Mutations in a nanobody directed at a DUF385 protein

The target was a DUF385 domain-containing protein from Nocardia stercoris, possibly just one domain of it.

Target sequence: MRIQRAANWVVTRLLRSPLAGGPGRSLILLHVVGRKSGKKYDVPVAYVRDGDELVIGSPFGWMRNLRTGEPLAVHYLGRPHTADVVVHTAADAVAADYTVICRGNKQFASFNNIRLDATGNPDTGDLRAAWELGARSARLRIR

Starting nanobody, numbered sequentially: DVQLVESGGGLVQPGGSLRLSCAASESLARIYALAWYRQGPGEQRELVAVIFSFGFTGYADSVKGRFTISRDNAKNMVYLLMSNLRPEDTAVYYCNRGDDTPWGQGTQVTVSS

In silico complex, binder last:
Amino acid sequence: MRIQRAANWVVTRLLRSPLAGGPGRSLILLHVVGRKSGKKYDVPVAYVRDGDELVIGSPFGWMRNLRTGEPLAVHYLGRPHTADVVVHTAADAVAADYTVICRGNKQFASFNNIRLDATGNPDTGDLRAAWELGARSARLRIR
Amino acid sequence: DVQLVESGGGLVQPGGSLRLSCAASESLARIYALAWYRQGPGEQRELVAVIFSFGFTGYADSVKGRFTISRDNAKNMVYLLMSNLRPEDTAVYYCNRGDDTPWGQGTQVTVSS
């Protein structure tokens, strides 16, 4: 999966508006280093806040470069930060994180083929299917 | 390899509306970002709108408030709803991932009285 030009457009707008409201309030930029290639990638992702943590999830391969206990450079609310990272790969842990994300971001649920019931809770079968297709999650604590 | 086919263009009067469609050959869940671009006569191709797999959408300033990008995973379709069209929106519109994916033939939108 490649995230080049469209992602670069988003990156430019985030960097140009570090103090502005809007997309930057629920969007975080991760500065990921490829474990095998050593290449640096700027990956914009949506997050949902859960207490002191930002919860993210993705089925895409860049997630495999994140490690529990390895600090991650990010741009958060327009400023550079370091985040402490906990990665979840087990089905039940990913489902729990995705439940938080889907309740806080209905568009995320829709785009990931996860149905929500009338109270906003994600369908458990759809969560399992997402995990089988590669969905993983992480919790970020901004320092 | 992902193939993207544009459709829905046409001739429309100023102030009118059109919905463009982009049909994908693979599940949209496997596409991180997909964008609409346009190229007017004698101009360079420019990004118009983008939609990401995590739900974020973005728009060029010239179309913000008038255009809406959306997607339908069940149909493997991404749409561009264009409202309040102006003559300067006349262009060939393309959808693309913004990587090395070959450009399709596009779909012509002509805004003229």

All structures and binding outcomes here were computed predictions, and none was measured in an assay.

The first candidate, F54L, was predicted to be a worse binder than the starting design. In the binder's CDR2, Phe54 had rested against the target's Leu27, Pro44, Val45 and Ala46, whereas the leucine variant could not be placed reliably. Leucine is also hydrophobic, so the site seemed to need the breadth or flatness of a ring as well. The starting design remained the incumbent, the best design so far.

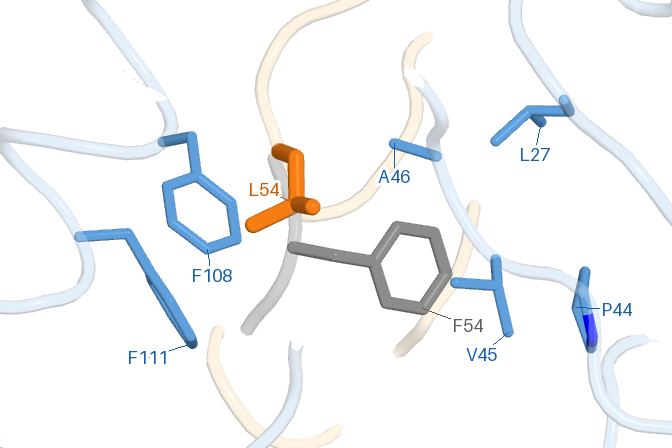
F54L beside target Leu27, Pro44, Val45 and Ala46, with the old side chain in gray, the new one in orange and target residues in blue. Dashes in these pictures mark polar contacts in a single prediction; some don't hold up in repeat predictions, and the text doesn't count them.

With S53D, the binder was expected to bind less tightly. Ser53 of CDR2 had only grazed the target's Phe60, Phe111 and Asn112, and the aspartate variant gave no dependable model of the complex. A carboxylate is costly to strip of water, and these largely aromatic surroundings probably offered little in return. Serine stayed.

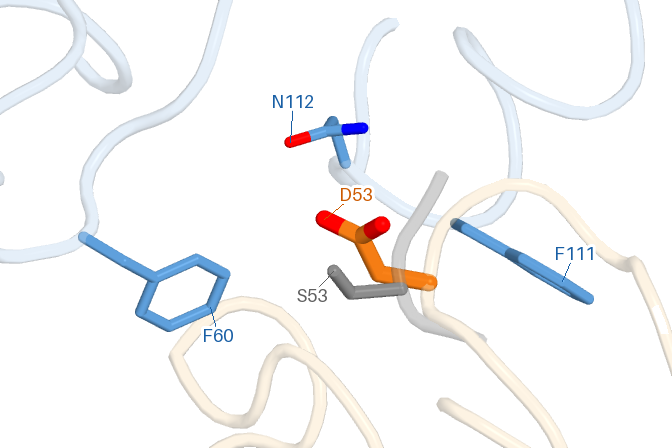
S53D beside target Phe60, Phe111 and Asn112.

Next came G98H, which made a tighter predicted binder than the incumbent. Gly98 in CDR3 had scarcely reached the target's Arg5, while histidine lay against both Arg5 and Ala6. The added ring apparently filled space beside the target's N-terminal helix, outweighing a lost contact between the binder's Phe52 and target Ala7. The mutation was carried forward.

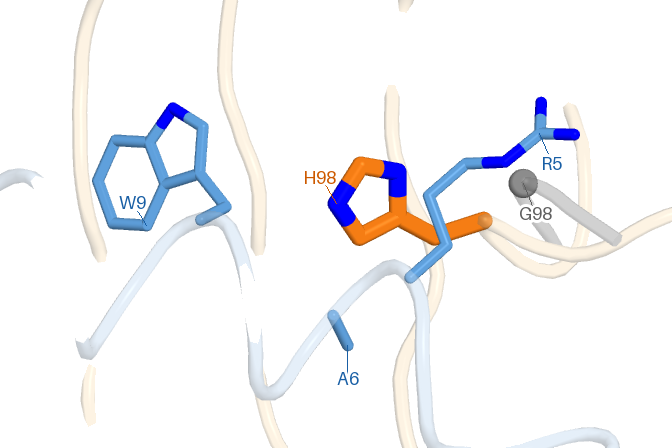
G98H beside target Arg5, Ala6 and Trp9.

For G55V, predicted binding moved sharply downward. Gly55 of CDR2 had made only slight contact with the target's Gln107 and Phe111, and the valine variant had no trustworthy docked position. Glycine fits tight spaces and permits backbone angles that a branched residue resists, and either property could have mattered in this loop. Glycine was retained.

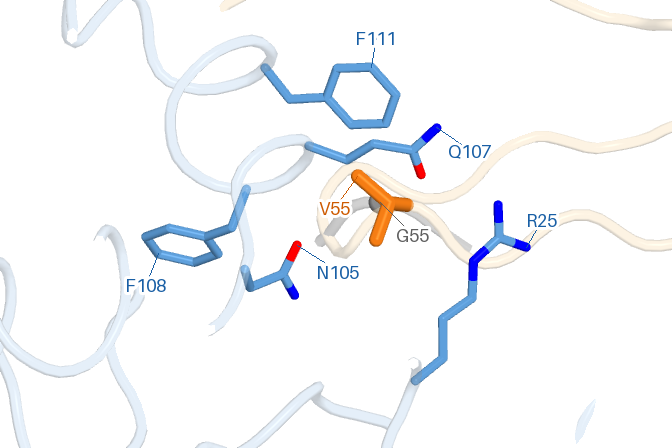
G55V laid onto the earlier design's pose, near target Asn105, Gln107 and Phe111.

The mutation G58M was flagged as a possible gain in predicted affinity. Where Gly58 of CDR2 had just brushed the target's Trp9, methionine stretched across Trp9, Val10, Arg13 and Leu14, a helical face that plausibly suited a flexible, nonpolar chain. Elsewhere, the binder's Tyr37 and Asp99 met target Arg5, and the backbone of its Phe54 formed a hydrogen bond to target Asn105. This candidate became the incumbent.

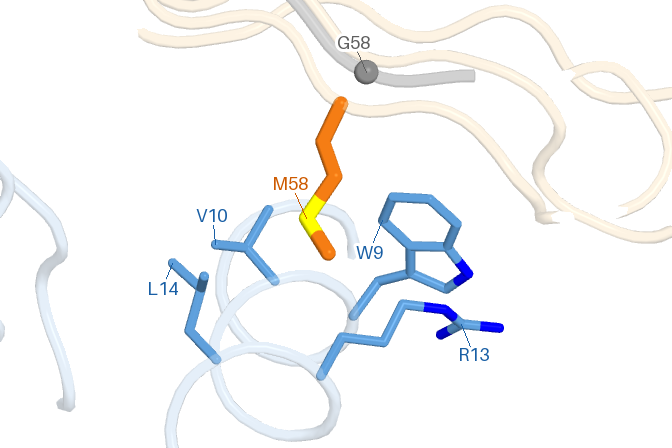
G58M beside target Trp9, Val10, Arg13 and Leu14.

The H98F candidate was judged by the prediction to be probably a worse binder. In the incumbent, the binder's His98 had shifted onto the target's Arg2 and Ile3, but phenylalanine settled on Ala7 and Val10 instead. The binder's Tyr37, Val50 and Phe52 lost their respective contacts with target Arg5, Trp9 and Val10. New interactions with target Trp9 and Arg13, including a salt bridge from the binder's Asp61, did not compensate. The larger, nonpolar ring may have disturbed how the helix sat against the binder, and histidine was kept.

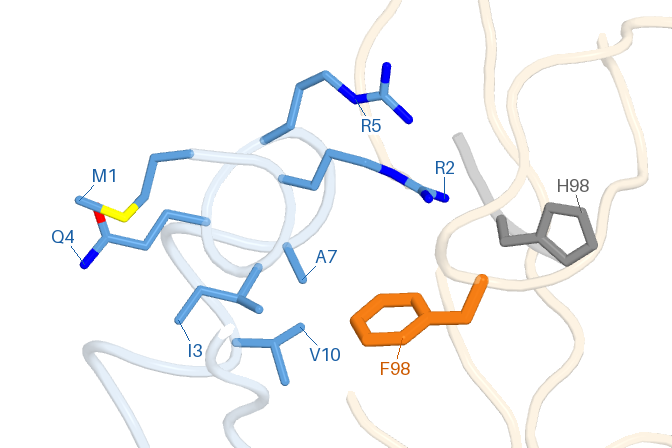
H98F beside target Arg2, Ile3, Arg5, Ala7 and Val10.

With Y59L, the binder was expected to bind more tightly. Tyrosine and leucine at this CDR2 position both hardly touched the target's Trp9, so direct contact did not explain the result. The gains lay elsewhere, as the binder's Ala60 packed against Trp9 and its Asp100 formed a salt bridge with target Arg2. Any benefit was presumably indirect. Leu59 joined the incumbent.

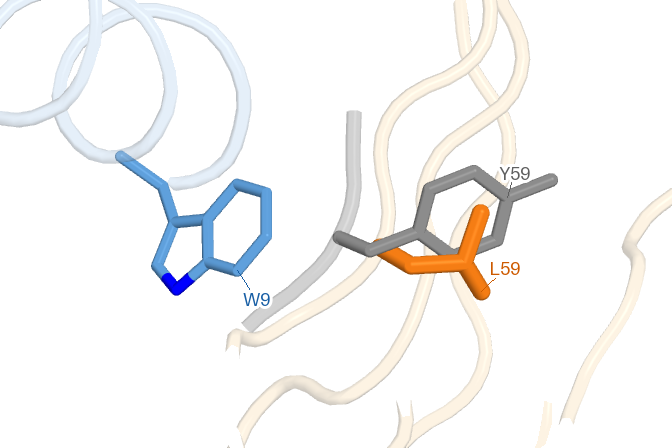
Y59L beside target Trp9.

When R30M was evaluated, the result was a looser predicted binder than the incumbent. Arg30 of CDR1 had been in marginal contact with the target's Phe60 and Leu133, and methionine leaned on target Pro59 instead. The binder's His98 and Asp99 gained contacts with target Arg5 and Arg2, while its Tyr37 lost Arg5. These exchanges gave no clear reason for the decline. Arginine stayed.

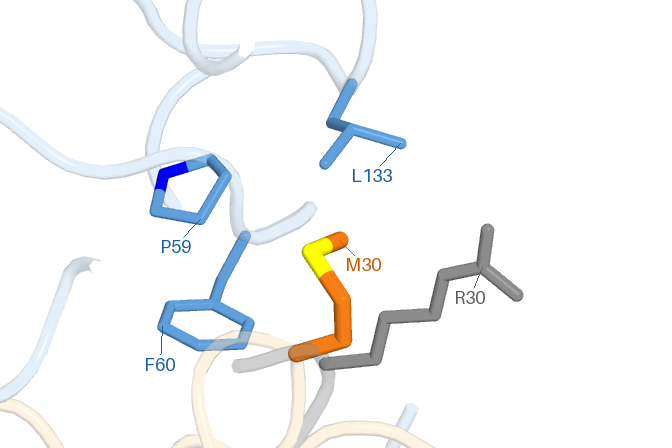
R30M beside target Pro59, Phe60 and Leu133.

The direction of predicted binding for Y32I was steeply downward. Tyr32 of CDR1 had packed against the target's Ile3 and Phe60 while hydrogen-bonding to the backbone of Pro44. The isoleucine variant yielded no credible arrangement of the two proteins. It lacked both the ring and the hydroxyl, so the loss could not be assigned to either alone. Tyrosine was retained.

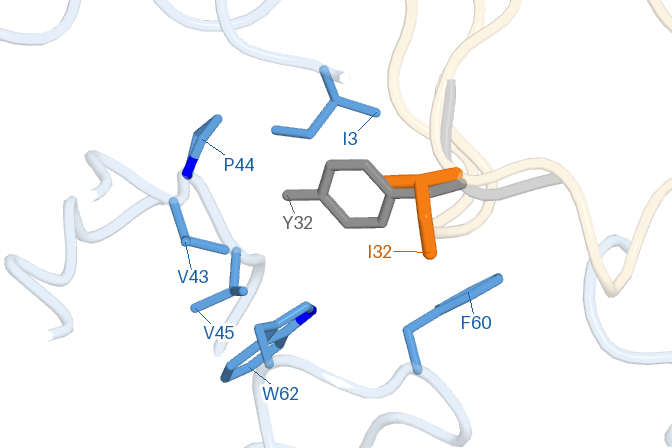
Y32I laid onto the earlier design's pose, near target Ile3, Pro44 and Phe60.

The prediction flagged S53Y as a possible affinity gain. By now the binder's Ser53 lay against target Phe60 and made a backbone hydrogen bond to Asn112. Tyrosine kept both interactions, extended the packing to the target's Ser58, Pro59 and Phe108, and added a hydrogen bond to the backbone of Gly57. The binder's Tyr32 also reached target Val43. An aromatic ring appeared to fill a site that serine had left largely empty and that had not suited aspartate. The mutation was adopted.

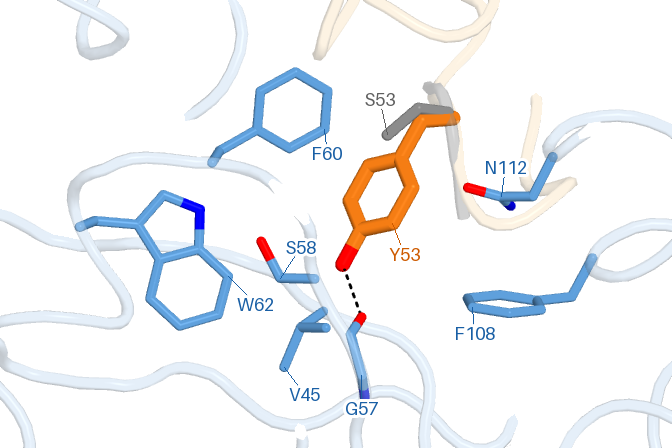
S53Y beside target Gly57, Ser58, Phe60, Phe108 and Asn112.

Tried again on this new incumbent, R30M was predicted to be probably a neutral change. The binder's Arg30 now hydrogen-bonded to the backbone of target Leu133. Methionine traded that bond for packing on target Pro59, and the binder's Ala29 gained contact with target Asn112. The exchange seemed even here, though the same mutation had fared worse earlier, suggesting that its effect depended on the rest of the interface. Arginine again stayed.

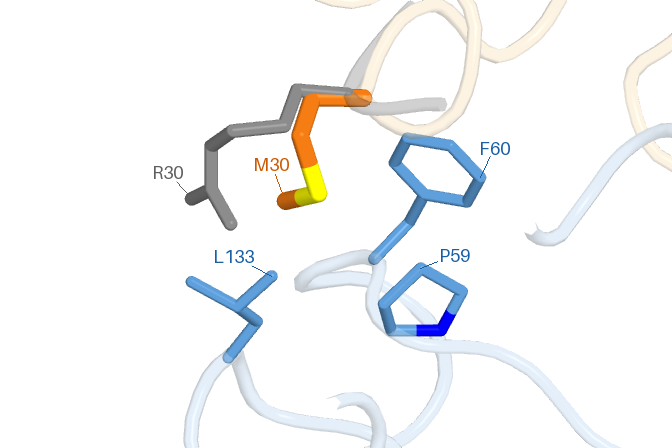
R30M beside target Pro59, Phe60 and Leu133.

With I31Y, the binder was expected to bind about as tightly as before. Isoleucine and tyrosine at this CDR1 position each only skimmed the target's Phe60. The ring found nothing further to pack against, which probably explained why it brought no benefit so close to the important Tyr32 of the binder. The incumbent was unchanged.

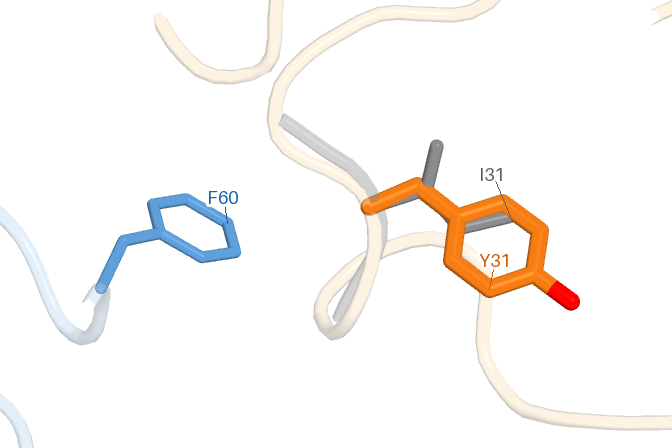
I31Y beside target Phe60.

Evaluation of L59P gave a binder predicted to hold the target about as tightly as the incumbent did. Proline, like leucine, remained at the fringe of the target's Trp9, and the binder's His98 picked up a hydrogen bond to the backbone of target Arg2. Tolerance of so restrictive a residue suggested that the interface asked little of this position. Leucine was kept.

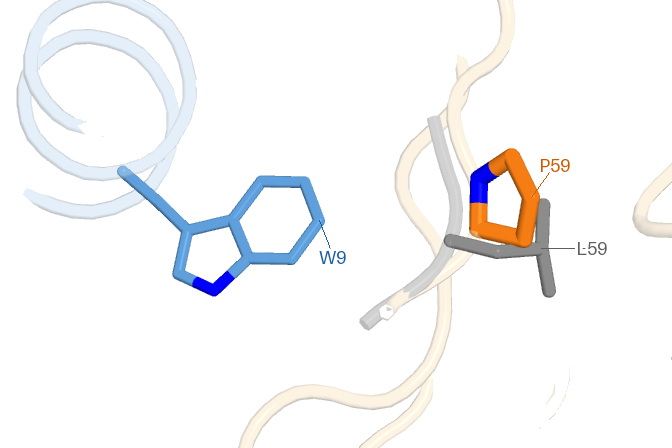
L59P beside target Trp9.

For F54I, predicted binding fell a long way. The binder's Phe54 by then touched the target's Phe108 as well as Leu27, Pro44, Val45 and Ala46, and its backbone hydrogen-bonded to Asn105. With isoleucine, no convincing complex emerged. Together with the earlier leucine result, this implied that a branched aliphatic chain could not replace the ring in this hydrophobic site. Phenylalanine stayed.

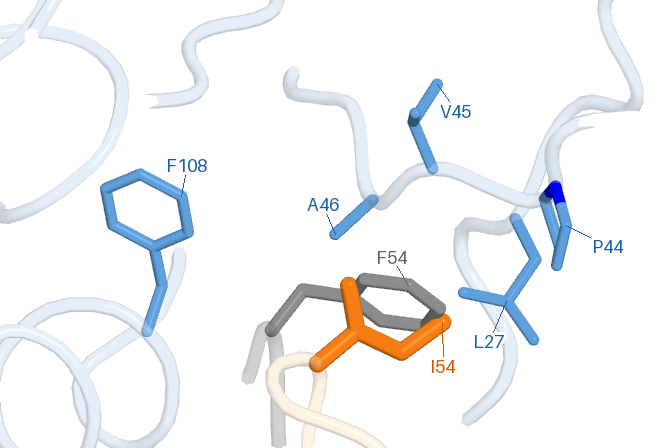
F54I beside target Leu27, Pro44, Val45, Ala46 and Phe108.

The mutation L59T was flagged as likely to leave predicted affinity unchanged. Threonine made the same glancing contact with the target's Trp9 as leucine had. A smaller, more polar residue presumably cost nothing because there was so little packing to lose. It was not adopted.

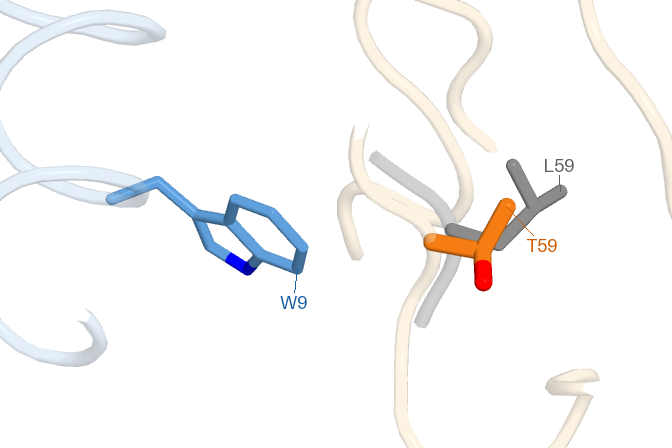
L59T beside target Trp9.

The Y53F candidate was rated a probably neutral change in the prediction. Phenylalanine preserved the packing on the target's Ser58, Pro59, Phe60 and Phe108 and the backbone hydrogen bond to Asn112, giving up only the bond to Gly57. Because this mutation removed just the hydroxyl, it pointed to the ring as the source of the earlier gain. Tyrosine remained in the incumbent.

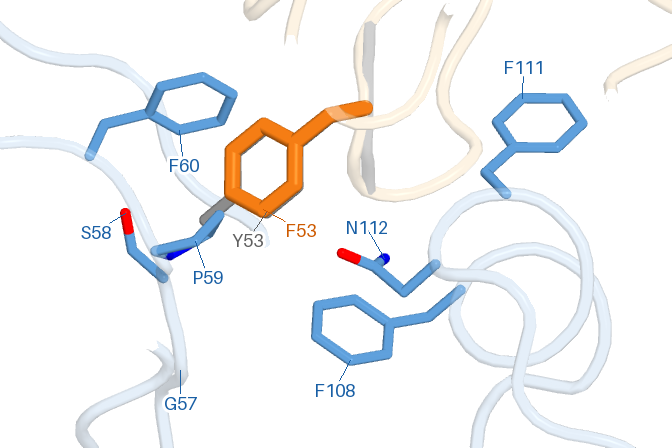
Y53F beside target Gly57, Ser58, Pro59, Phe60 and Phe108.

With M58D, the binder was expected to bind roughly as tightly as the incumbent. Aspartate kept methionine's contact with the target's Trp9, gave up Val10 and Leu14, and replaced the packing on Arg13 with a salt bridge. The backbone of the binder's Leu59 also hydrogen-bonded to Arg13, although its Lys64 came near that like charge, and its His98 bonded to the backbone of target Arg2. Charge pairing apparently made up for the lost nonpolar contact, so this helical face could be engaged in either way. Methionine was kept.

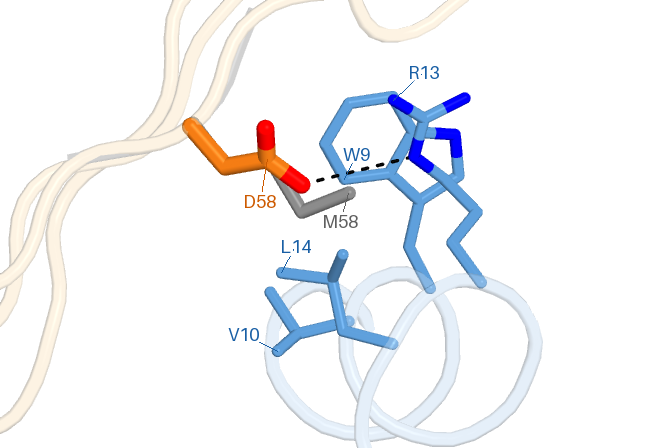
M58D beside target Trp9, Val10, Arg13 and Leu14.

The reversion L59Y produced a binder predicted to be about as tight as the incumbent. Tyrosine, like leucine, had little contact with the target's Trp9, while the binder's Phe56 gained contact with target Val10. The earlier advantage of leucine therefore either depended on the design of the time or was not robust. The incumbent stood.

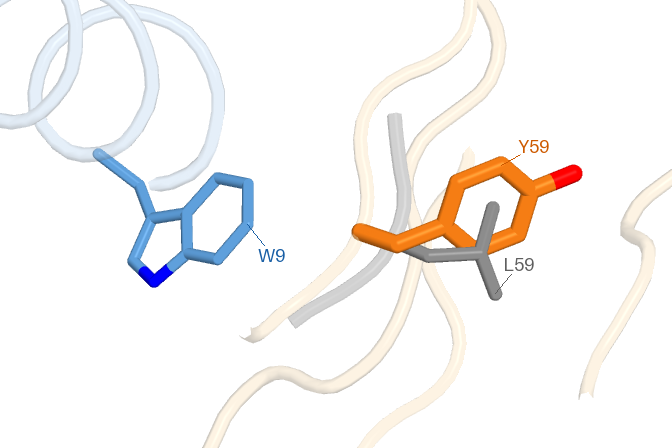
L59Y beside target Trp9.

The best design overall carried G98H/G58M/Y59L/S53Y. It was predicted to bind far better than the starting nanobody, and its interface was modelled with confidence.

Final sequence: DVQLVESGGGLVQPGGSLRLSCAASESLARIYALAWYRQGPGEQRELVAVIFYFGFTMLADSVKGRFTISRDNAKNMVYLLMSNLRPEDTAVYYCNRHDDTPWGQGTQVTVSS

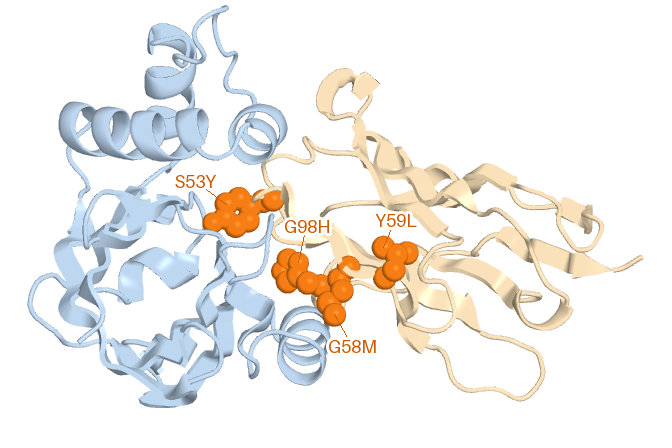
The whole final complex, with the target in pale blue, the binder in pale orange and the side chains that differ from the start as orange spheres.

Taken together, the predictions favored a binder built around aromatic side chains at positions 32, 53 and 54. Tyr32 packed against the target's Ile3, Val43 and Phe60 and hydrogen-bonded to the backbone of Pro44. Tyrosine or phenylalanine at 53 covered the target's Ser58, Pro59, Phe60 and Phe108, while Phe54 occupied the patch formed by target Leu27, Pro44, Val45, Ala46 and Phe108. Next to these rings, the binder's glycine at 55 was best left alone.

Along the target's N-terminal region, the predictions favored a side chain at binder position 58 that engaged Trp9 and Arg13, whether methionine by packing or aspartate with a salt bridge, and histidine at 98 over glycine or phenylalanine. The binder's Asp100 paired with target Arg2 and Arg5, and its framework residues Arg71 and Asn73 lay against target Phe111, although none of these positions was varied. Binder positions 31 and 59 tolerated the substitutions tried in the best design, and methionine at 30 offered no advantage. The changes the predictions disfavored most clearly were branched aliphatic residues in place of the rings at 32 and 54, valine at 55, and a negative charge at 53.